# Tuning a minibinder against a Thermotoga DUF933 protein

The starting design is an 85-residue minibinder that sets its first strand alongside a strand of the target and rests its second helix against the target's helices. The target is a DUF933 domain-containing protein from an unclassified Thermotoga.

Target sequence: MKLEEELKFLPEEEAEVFRREYNLFGDKRKEFFEKVLKLLNLIRFLTATQNEARSWTIKKGSTAYEAAGLIHSDIQKGFIKVEVIPFERYVEFGSLKKAREAGAVETHGKDYIVREGDVIHFLFRA

Starting binder sequence: QYSMTFTVNGLNIELTFDDDGNPSMFPRPAGGEDDEESIKKIRKNLKKLEKEIEKLLEDEDIPEDDKLALKFLLYMVRRWMKKNQ

Predicted starting complex, target first:
């Protein structure tokens, strides 16, 4: 009854879209997400620590300062700089430390425009 | 079960599909702060998203499969706002 109950509260056109998505979108749910990102003009970047890597989305054209505020206001308030490397290059080195030692890491200020697939390490005063 | 997360308009939005394909949406404020008025803030920012999607759908040249994706997202946003009045 879940699907039928929800369709009672929808315009007929939107209900038809949902029924089609439900019946036709087996493994295409990942494609739906990618379309949402593209249609909303969102890009992805990554942050990584010893214990966790996390992805984030932000409007295309956003600055590193804006990205800091998305993650946490304290990072934005205490912003110093960012270290940046494309994900593909990050994987080649296996860590930010190794990438930095190889000179593969870019250093930027708050006006840096975040790029799709950036791995970003924020340096800030706590 | 299948899950995806994205951030838009100051919201971190998780979309899930259970084993039967039933969708659910779980919005929360981005930035790590827990606010006493969280439902009102979430609703306000979802209304912004609703308007953004409606505007995108006004483009007659948008491909049909893009229209379907936008209409499905719009359905999930409206359903959440109805259930969480």
């Amino acid at each position: 009854m879940k699907l039928e109950e929800e369709l009672k509260f929808l315009p007929e056109e939107e209900a038809e879209v949902f029924r089609r998505e439900y019946n036709l979108f087996g493994d295409k749910r990942k494609e739906f997400f990618e379309k949402v990102l593209k249609l909303l003009n969102l890009i992805r970047f990554l942050t990584a620590t010893q214990n966790e890597a996390r992805s984030w989305t932000i409007k295309k054209g956003s600055t590193a300062y804006e990205a800091a505020g998305l993650i946490h206001s304290d990072i934005q308030k205490g912003f110093i700089k960012v270290e940046v490397i494309p994900f593909e290059r990050y994987v080649e080195f296996g860590s930010l430390k190794k990438a930095r030692e190889a000179g593969a890491v870019e250093t930027h200020g708050k006006d840096y425009i975040v790029r799709e697939g950036d791995v970003i390490h924020f340096l800030f005063r706590a | 079960q299948y899950s995806m997360t994205f951030t838009v308009n100051g919201l971190n939005i998780e979309l899930t599909f259970d084993d039967d394909g039933n969708p659910s949406m779980f919005p929360r404020p981005a930035g790590g702060e827990d606010d006493e008025e969280s439902i009102k803030k979430i609703r306000k920012n979802l209304k912004k998203l609703e308007k953004e999607i409606e505007k995108l759908l006004e483009d007659e040249d948008i491909p049909e499969d893009d229209k379907l994706a936008l209409k499905f997202l719009l359905y999930m946003v409206r359903r959440w706002m109805k259930k969480n009045q």

All structures and binding outcomes here come from computational prediction, not from measurement.

On binder strand 1, M4 and F6 meet target F33, and T7 forms a backbone hydrogen bond with target T57. On helix 2, A69, F72 and L73 cover a hydrophobic surface that includes target F18, F32 and V36. Salt bridges join E52 to target K59 and D66 to target K35.

Each variant is built on the template, the best design so far. Residues belong to the binder unless marked as the target's.

## E33L

What happens when a loop glutamate becomes leucine?

Prediction: Affinity is expected to stay about the same. Neither side chain makes a lasting contact with the target, so the added hydrophobic surface probably has nothing to cover. The starting design remains the template.

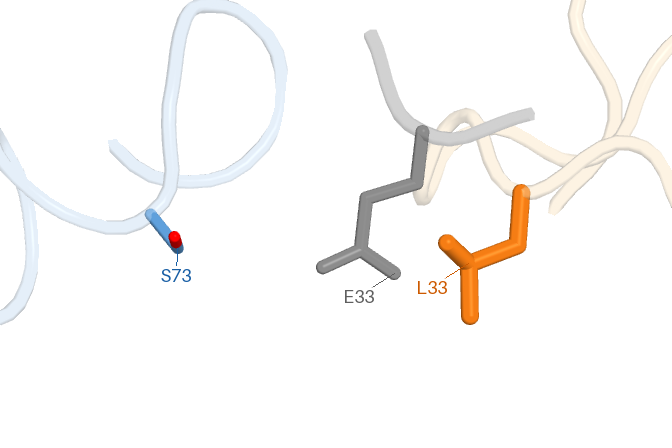
E33L is shown with target S73, the old side chain in gray, the new one in orange and the target in blue. Dashes in these pictures mark polar contacts in a single prediction; the text follows the consensus of the predictions, so the two can differ.

## T7Q

How does a longer polar side chain fare on strand 1?

Prediction: This substitution is predicted to strengthen binding. Glutamine keeps threonine's backbone hydrogen bond to target T57 and its contact with target L70. It also reaches target W56 and adds a hydrogen bond to the backbone of target T57, suggesting that both its length and its amide help. T7Q enters the template.

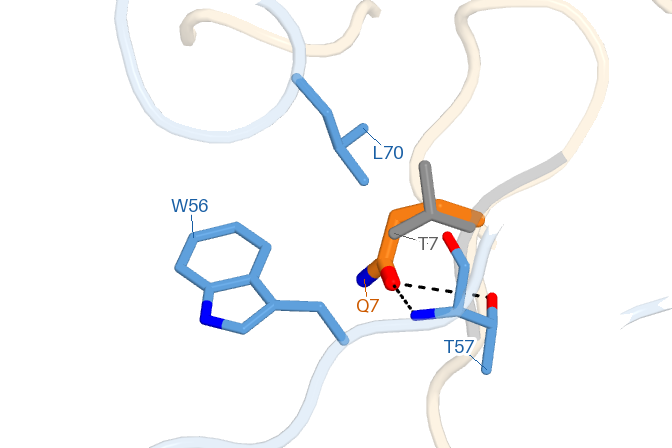
T7Q is shown with target W56, T57 and L70.

## D20Y/L56G

What if a loop aspartate becomes tyrosine and a helix 1 leucine becomes glycine?

Prediction: The pair is expected to reduce affinity. D20 grazes target F25 and L56 grazes target L39 and L40, whereas neither replacement holds a contact. Glycine may also loosen the helix, although the two effects cannot be separated. Neither substitution is kept.

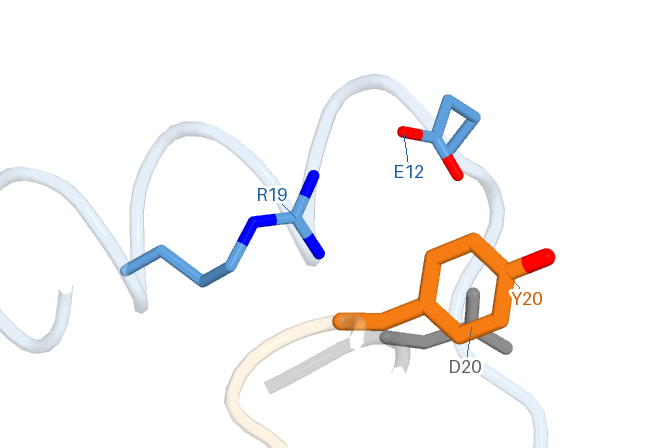
D20Y is shown with target E12 and R19, the old binder overlaid on the new pose.

## Q7M

What does exchanging the strand 1 glutamine for methionine do?

Prediction: Weaker binding is predicted. Methionine still lies against target W56 and L70, and the main-chain pairing survives, but glutamine's additional hydrogen bond to the backbone of target T57 disappears. Since the side chains are similar in length, the polar tip appears to matter. Q7 stays.

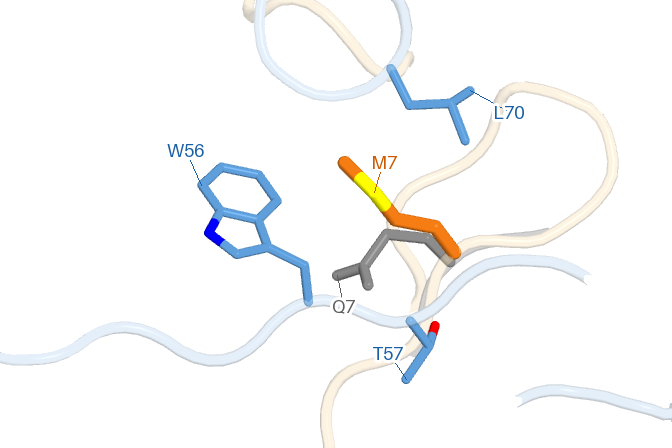
Q7M is shown with target W56, T57 and L70.

## V8S/Y75K/R78K

What follows from a serine on strand 1 and two lysines on helix 2?

Prediction: Expected affinity is essentially unchanged. Position 8 lets go of target L42, position 75 leaves target L10 and A15, and position 78 remains unengaged. The binder shifts, bringing M4 onto target V36 and F6 onto target L40 and L42, which may offset the losses. The template stands.

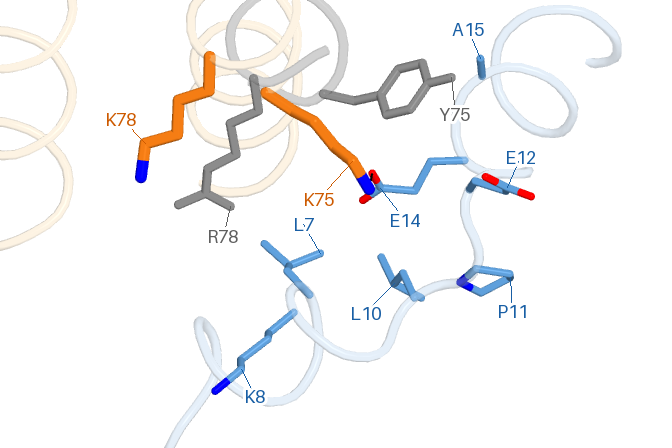
Y75K and R78K are shown with target L10, P11, E12, E14 and A15.

## E52I/D66P

How does the design respond when acidic residues on helices 1 and 2 become isoleucine and proline?

Prediction: These substitutions are predicted to weaken binding sharply. In the template, E52 pairs with target K59, while D66 pairs with target K35 and touches target L39. The variant cannot be placed reliably, so its contacts are unknown. Losing the charges is a plausible cause, as is distortion of the helix by proline. Both are discarded.

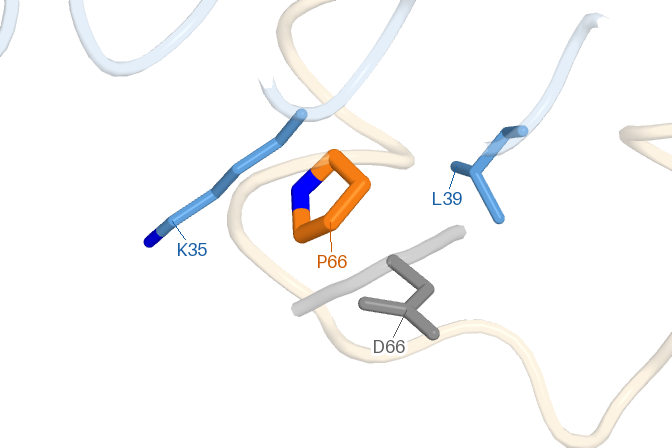
D66P is shown with target K35 and L39.

## Y2N/F72I

What if two aromatics, near the N-terminus and on helix 2, give way to smaller side chains?

Prediction: Together they are expected to enhance affinity. N2 only brushes target R29, against which tyrosine rested. Position 72 keeps target F32 and trades target R19 for target F18. An aliphatic side chain may fit better between those rings, but neither substitution is tested alone. Both join the template.

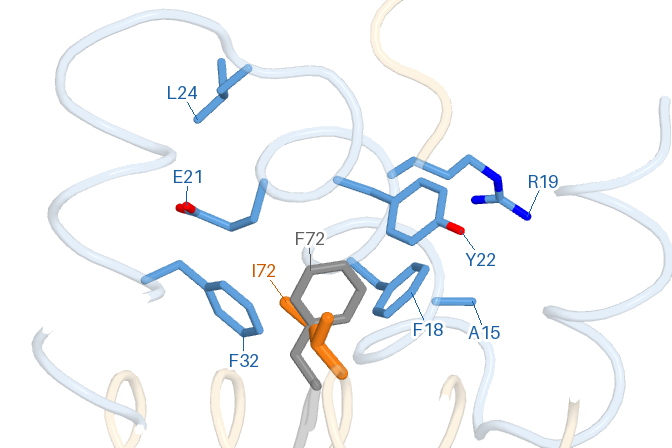
F72I is shown with target F18, R19, Y22 and F32.

## M4Q/L49M/E52L

What comes of glutamine on strand 1, with methionine and leucine on helix 1?

Prediction: Binding is predicted to weaken. Q4 still meets target F33, but brings a polar amide to a hydrophobic surface. M49 has less contact with target L40 than leucine had, and L52 gives up the salt bridge to target K59. Any of these could contribute, and none is retained.

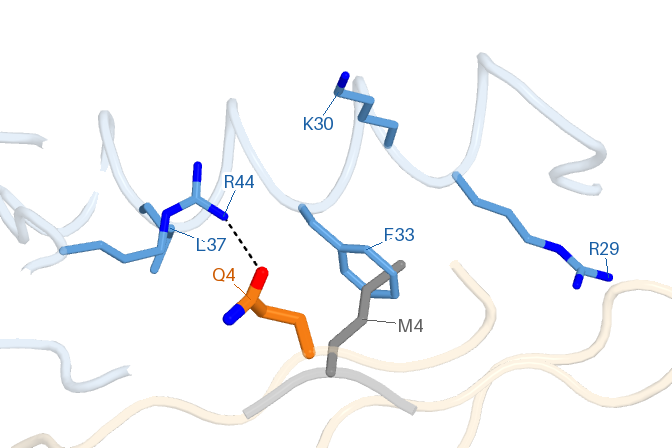
M4Q is shown with target F33, L37 and R44.

## P23E/G31A/L70Y

How do substitutions in strand 3, a loop and helix 2 combine?

Prediction: This set is expected to reduce affinity. A31 loses glycine's backbone hydrogen bonds with target L70 and S73. Binder Y70 stays against target L39, and position 23 still holds no contact. The binder also shifts and E52 parts from target K59, so lost polar contacts may explain the result. The template is unchanged.

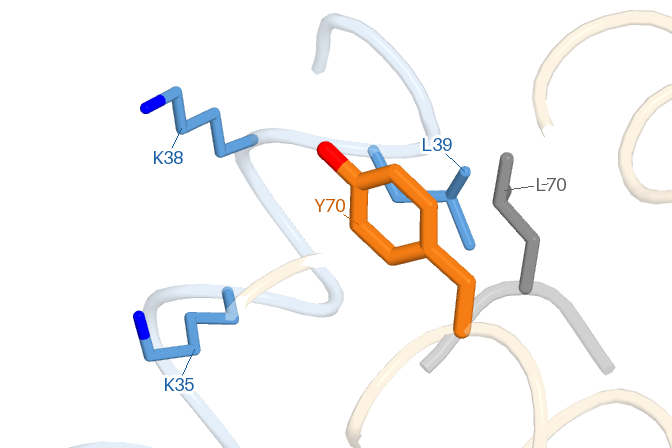
Binder L70Y is shown with target K35, K38 and L39.

## F6I/D20E/I72L

What is the effect of isoleucine on strand 1, a longer loop acid and leucine on helix 2?

Prediction: Stronger binding is predicted. L72 keeps target F18 and F32 and adds target Y22, while nearby M76 gains target F32. I6 retains target L42 but sheds phenylalanine's other contacts, and E20 merely skims target N23 and R29. Better filling of the aromatic patch is a reasonable explanation, though it is not isolated. All three are carried forward.

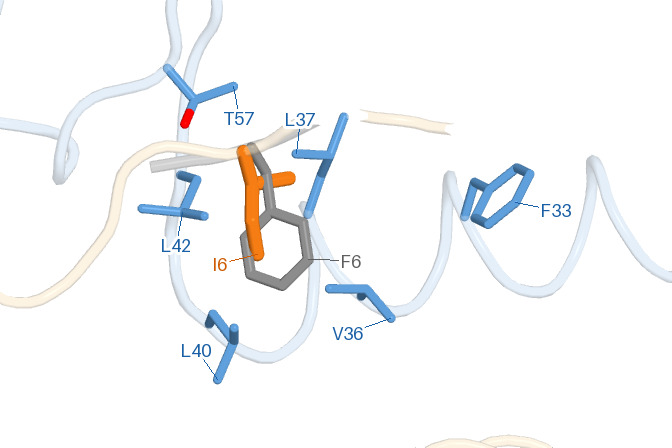
F6I is shown with target V36, L40, L42 and T57.

## E20Q/A30R/L68T

What if two loop positions become glutamine and arginine, and a helix 2 leucine becomes threonine?

Prediction: Binding is predicted to hold about level. Q20 stays peripheral, and R30 settles against target L70. Meanwhile T68 largely withdraws from target F18, E21 and Y22, and G31 loses its backbone hydrogen bonds to the target. Gains and losses may cancel. The variant is not adopted.

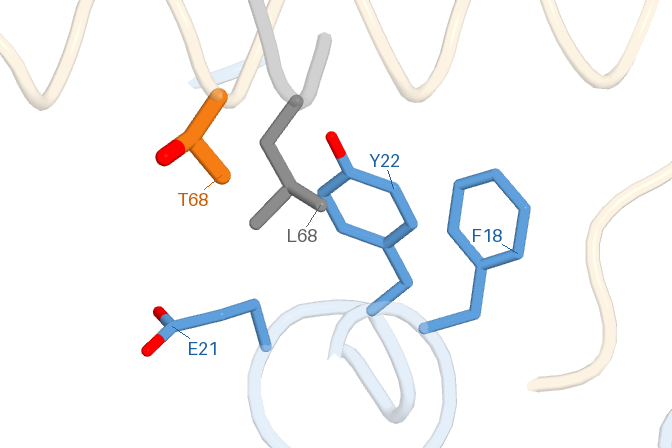
L68T is shown with target F18, E21 and Y22.

## D66F/R79V

What happens when two charged residues on helix 2 turn hydrophobic?

Prediction: Reduced affinity is expected. F66 lies along target K35, K38 and L39, and V79 gains a contact with target E6. However, the salt bridge from position 66 to target K35 is gone, as are G31's hydrogen bonds to the target. The extra packing apparently does not repay these losses, and the template stays.

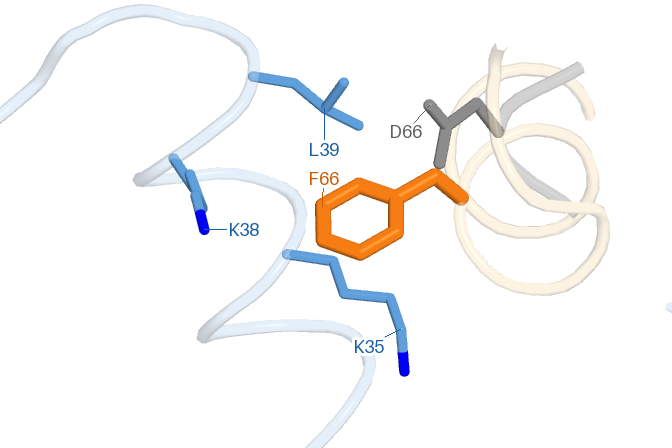
D66F is shown with target K35, K38 and L39.

## I6L/V8P/F17Y

How does the sheet take leucine and proline on strand 1 and tyrosine on strand 2?

Prediction: The combination is predicted to weaken binding greatly. The contacts do little to explain so large a drop: L6 adds target V36 and L37, P8 stays marginal, and Y17 keeps target R29, F32 and F33. Proline, which lacks a backbone NH, may disturb the strand beside Q7, or tyrosine's hydroxyl may be costly to bury. None is kept.

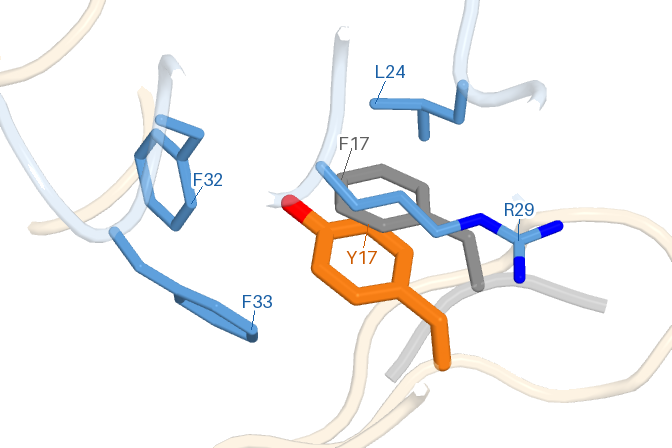
F17Y is shown with target R29, F32 and F33.

## L56F/D65Y/Y75D

What results when each helix receives a new aromatic and a helix 2 tyrosine becomes aspartate?

Prediction: Affinity is expected to fall. F56, like leucine, only skirts target L39 and L40, and position 75 is unengaged before and after. Y65 actually gains packing against target Y22 and K35, so the contacts offer no clear reason. The template is retained.

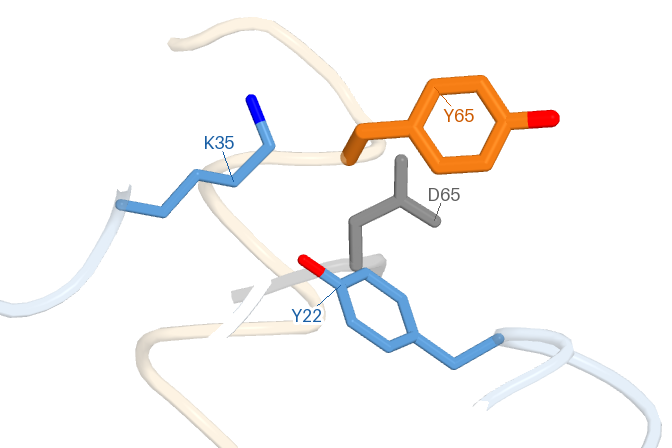
D65Y is shown with target Y22 and K35.

## D19W/D66Y/L73W

What do three large aromatics do, one in a loop and two on helix 2?

Prediction: They are expected to reduce affinity severely. In the template, D19 lies at the edge of target R29, D66 pairs with target K35, and L73 sits on target V36. No dependable arrangement emerges for the variant. Tryptophan may be too bulky at position 73, and tyrosine cannot supply D66's charge. The variant is set aside.

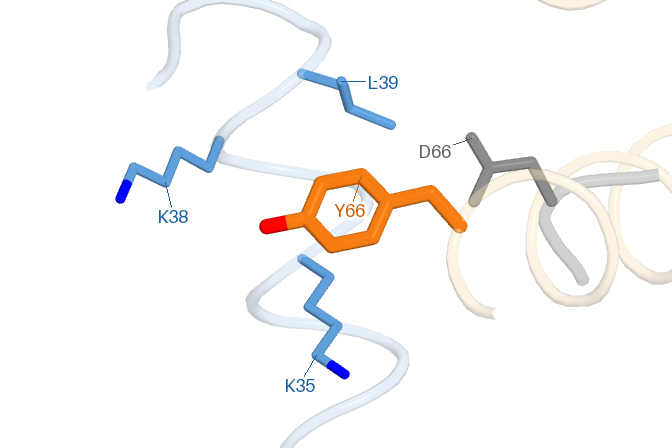
D66Y is shown with target K35, K38 and L39.

## A30I/G31N/K82R

What if two small loop residues grow and a helix 2 lysine becomes arginine?

Prediction: This variant is predicted to strengthen binding. I30 lightly touches target W56 and L70, and N31 exchanges glycine's backbone hydrogen bonds for glancing contacts with target L70, I71 and H72. Position 82 moves from grazing target F9 to grazing target P11, and N2 gains a hydrogen bond to target R29. These modest changes reveal no single cause. All three substitutions enter the template.

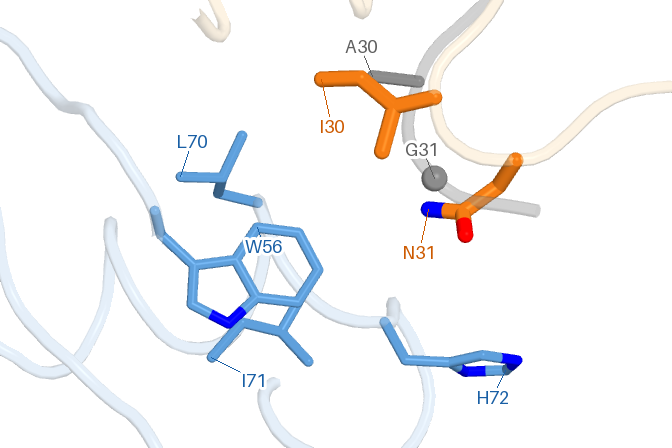
G31N and A30I are shown with target W56, L70, I71 and H72, the old binder overlaid on the new pose.

## M4R/Q7D/N22V

How do two charges on strand 1 and a valine on strand 3 affect the design?

Prediction: Binding is predicted to weaken. R4 forms a salt bridge with target E34, but leaves target V36 and L37 and approaches the like charge of target R44. D7 loses target L70 and part of the hydrogen bonding to target T57, and V22 cannot keep asparagine's hydrogen bond to target R19. These costs probably outweigh the new bridge, and the template stands.

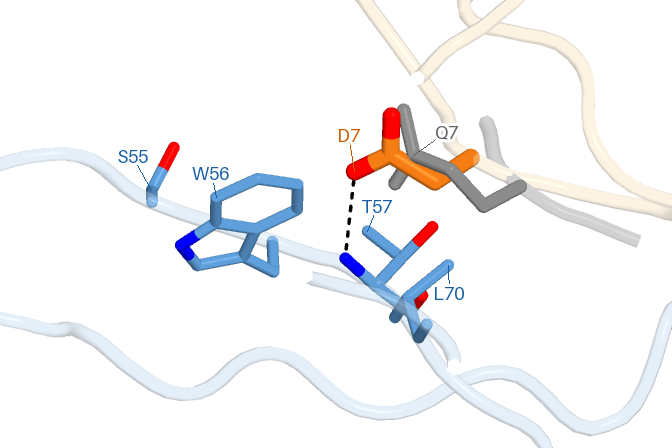
Q7D is shown with target W56, T57 and L70.

## The final design

The best design carries Y2N/F6I/T7Q/D20E/A30I/G31N/F72L/K82R. It is predicted to bind far more strongly than the starting design, and its interface is modelled with confidence.

Final binder sequence: QNSMTIQVNGLNIELTFDDEGNPSMFPRPINGEDDEESIKKIRKNLKKLEKEIEKLLEDEDIPEDDKLALKLLLYMVRRWMRKNQ

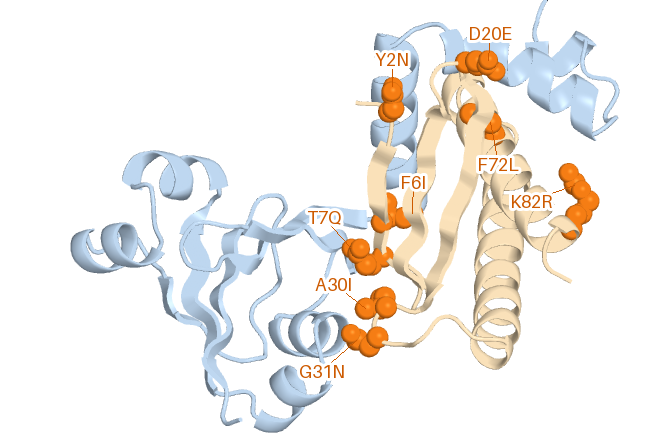
The final complex is shown with the target in pale blue, the binder in pale orange and side chains that differ from the start as orange spheres.

## What this target wants from a binder

The predictions favor glutamine at position 7, where it can lie against target W56 and L70 while hydrogen bonding to target T57. This is the clearest lesson, because single substitutions support it. The other preferences are inferred from combined substitutions and modelled contacts.

Against the target's helices, they favor hydrophobic side chains that fit without excess bulk. L68 and L72 share target F18 and Y22, F17 covers target F32 and F33, and M4, I6, L49 and L73 line the surface around target V36, L40 and L42. At the rim, they favor the acids E52 and D66, facing target K59 and K35. Every variant that replaces either has weaker predicted binding, though each also carries other substitutions.

The predictions argue against polar or charged residues at position 4, proline in the contacting strand or helix, and large aromatics at positions 66 and 73. They lean toward a closely fitted hydrophobic center, with the strand's hydrogen bonds and the flanking salt bridges preserved.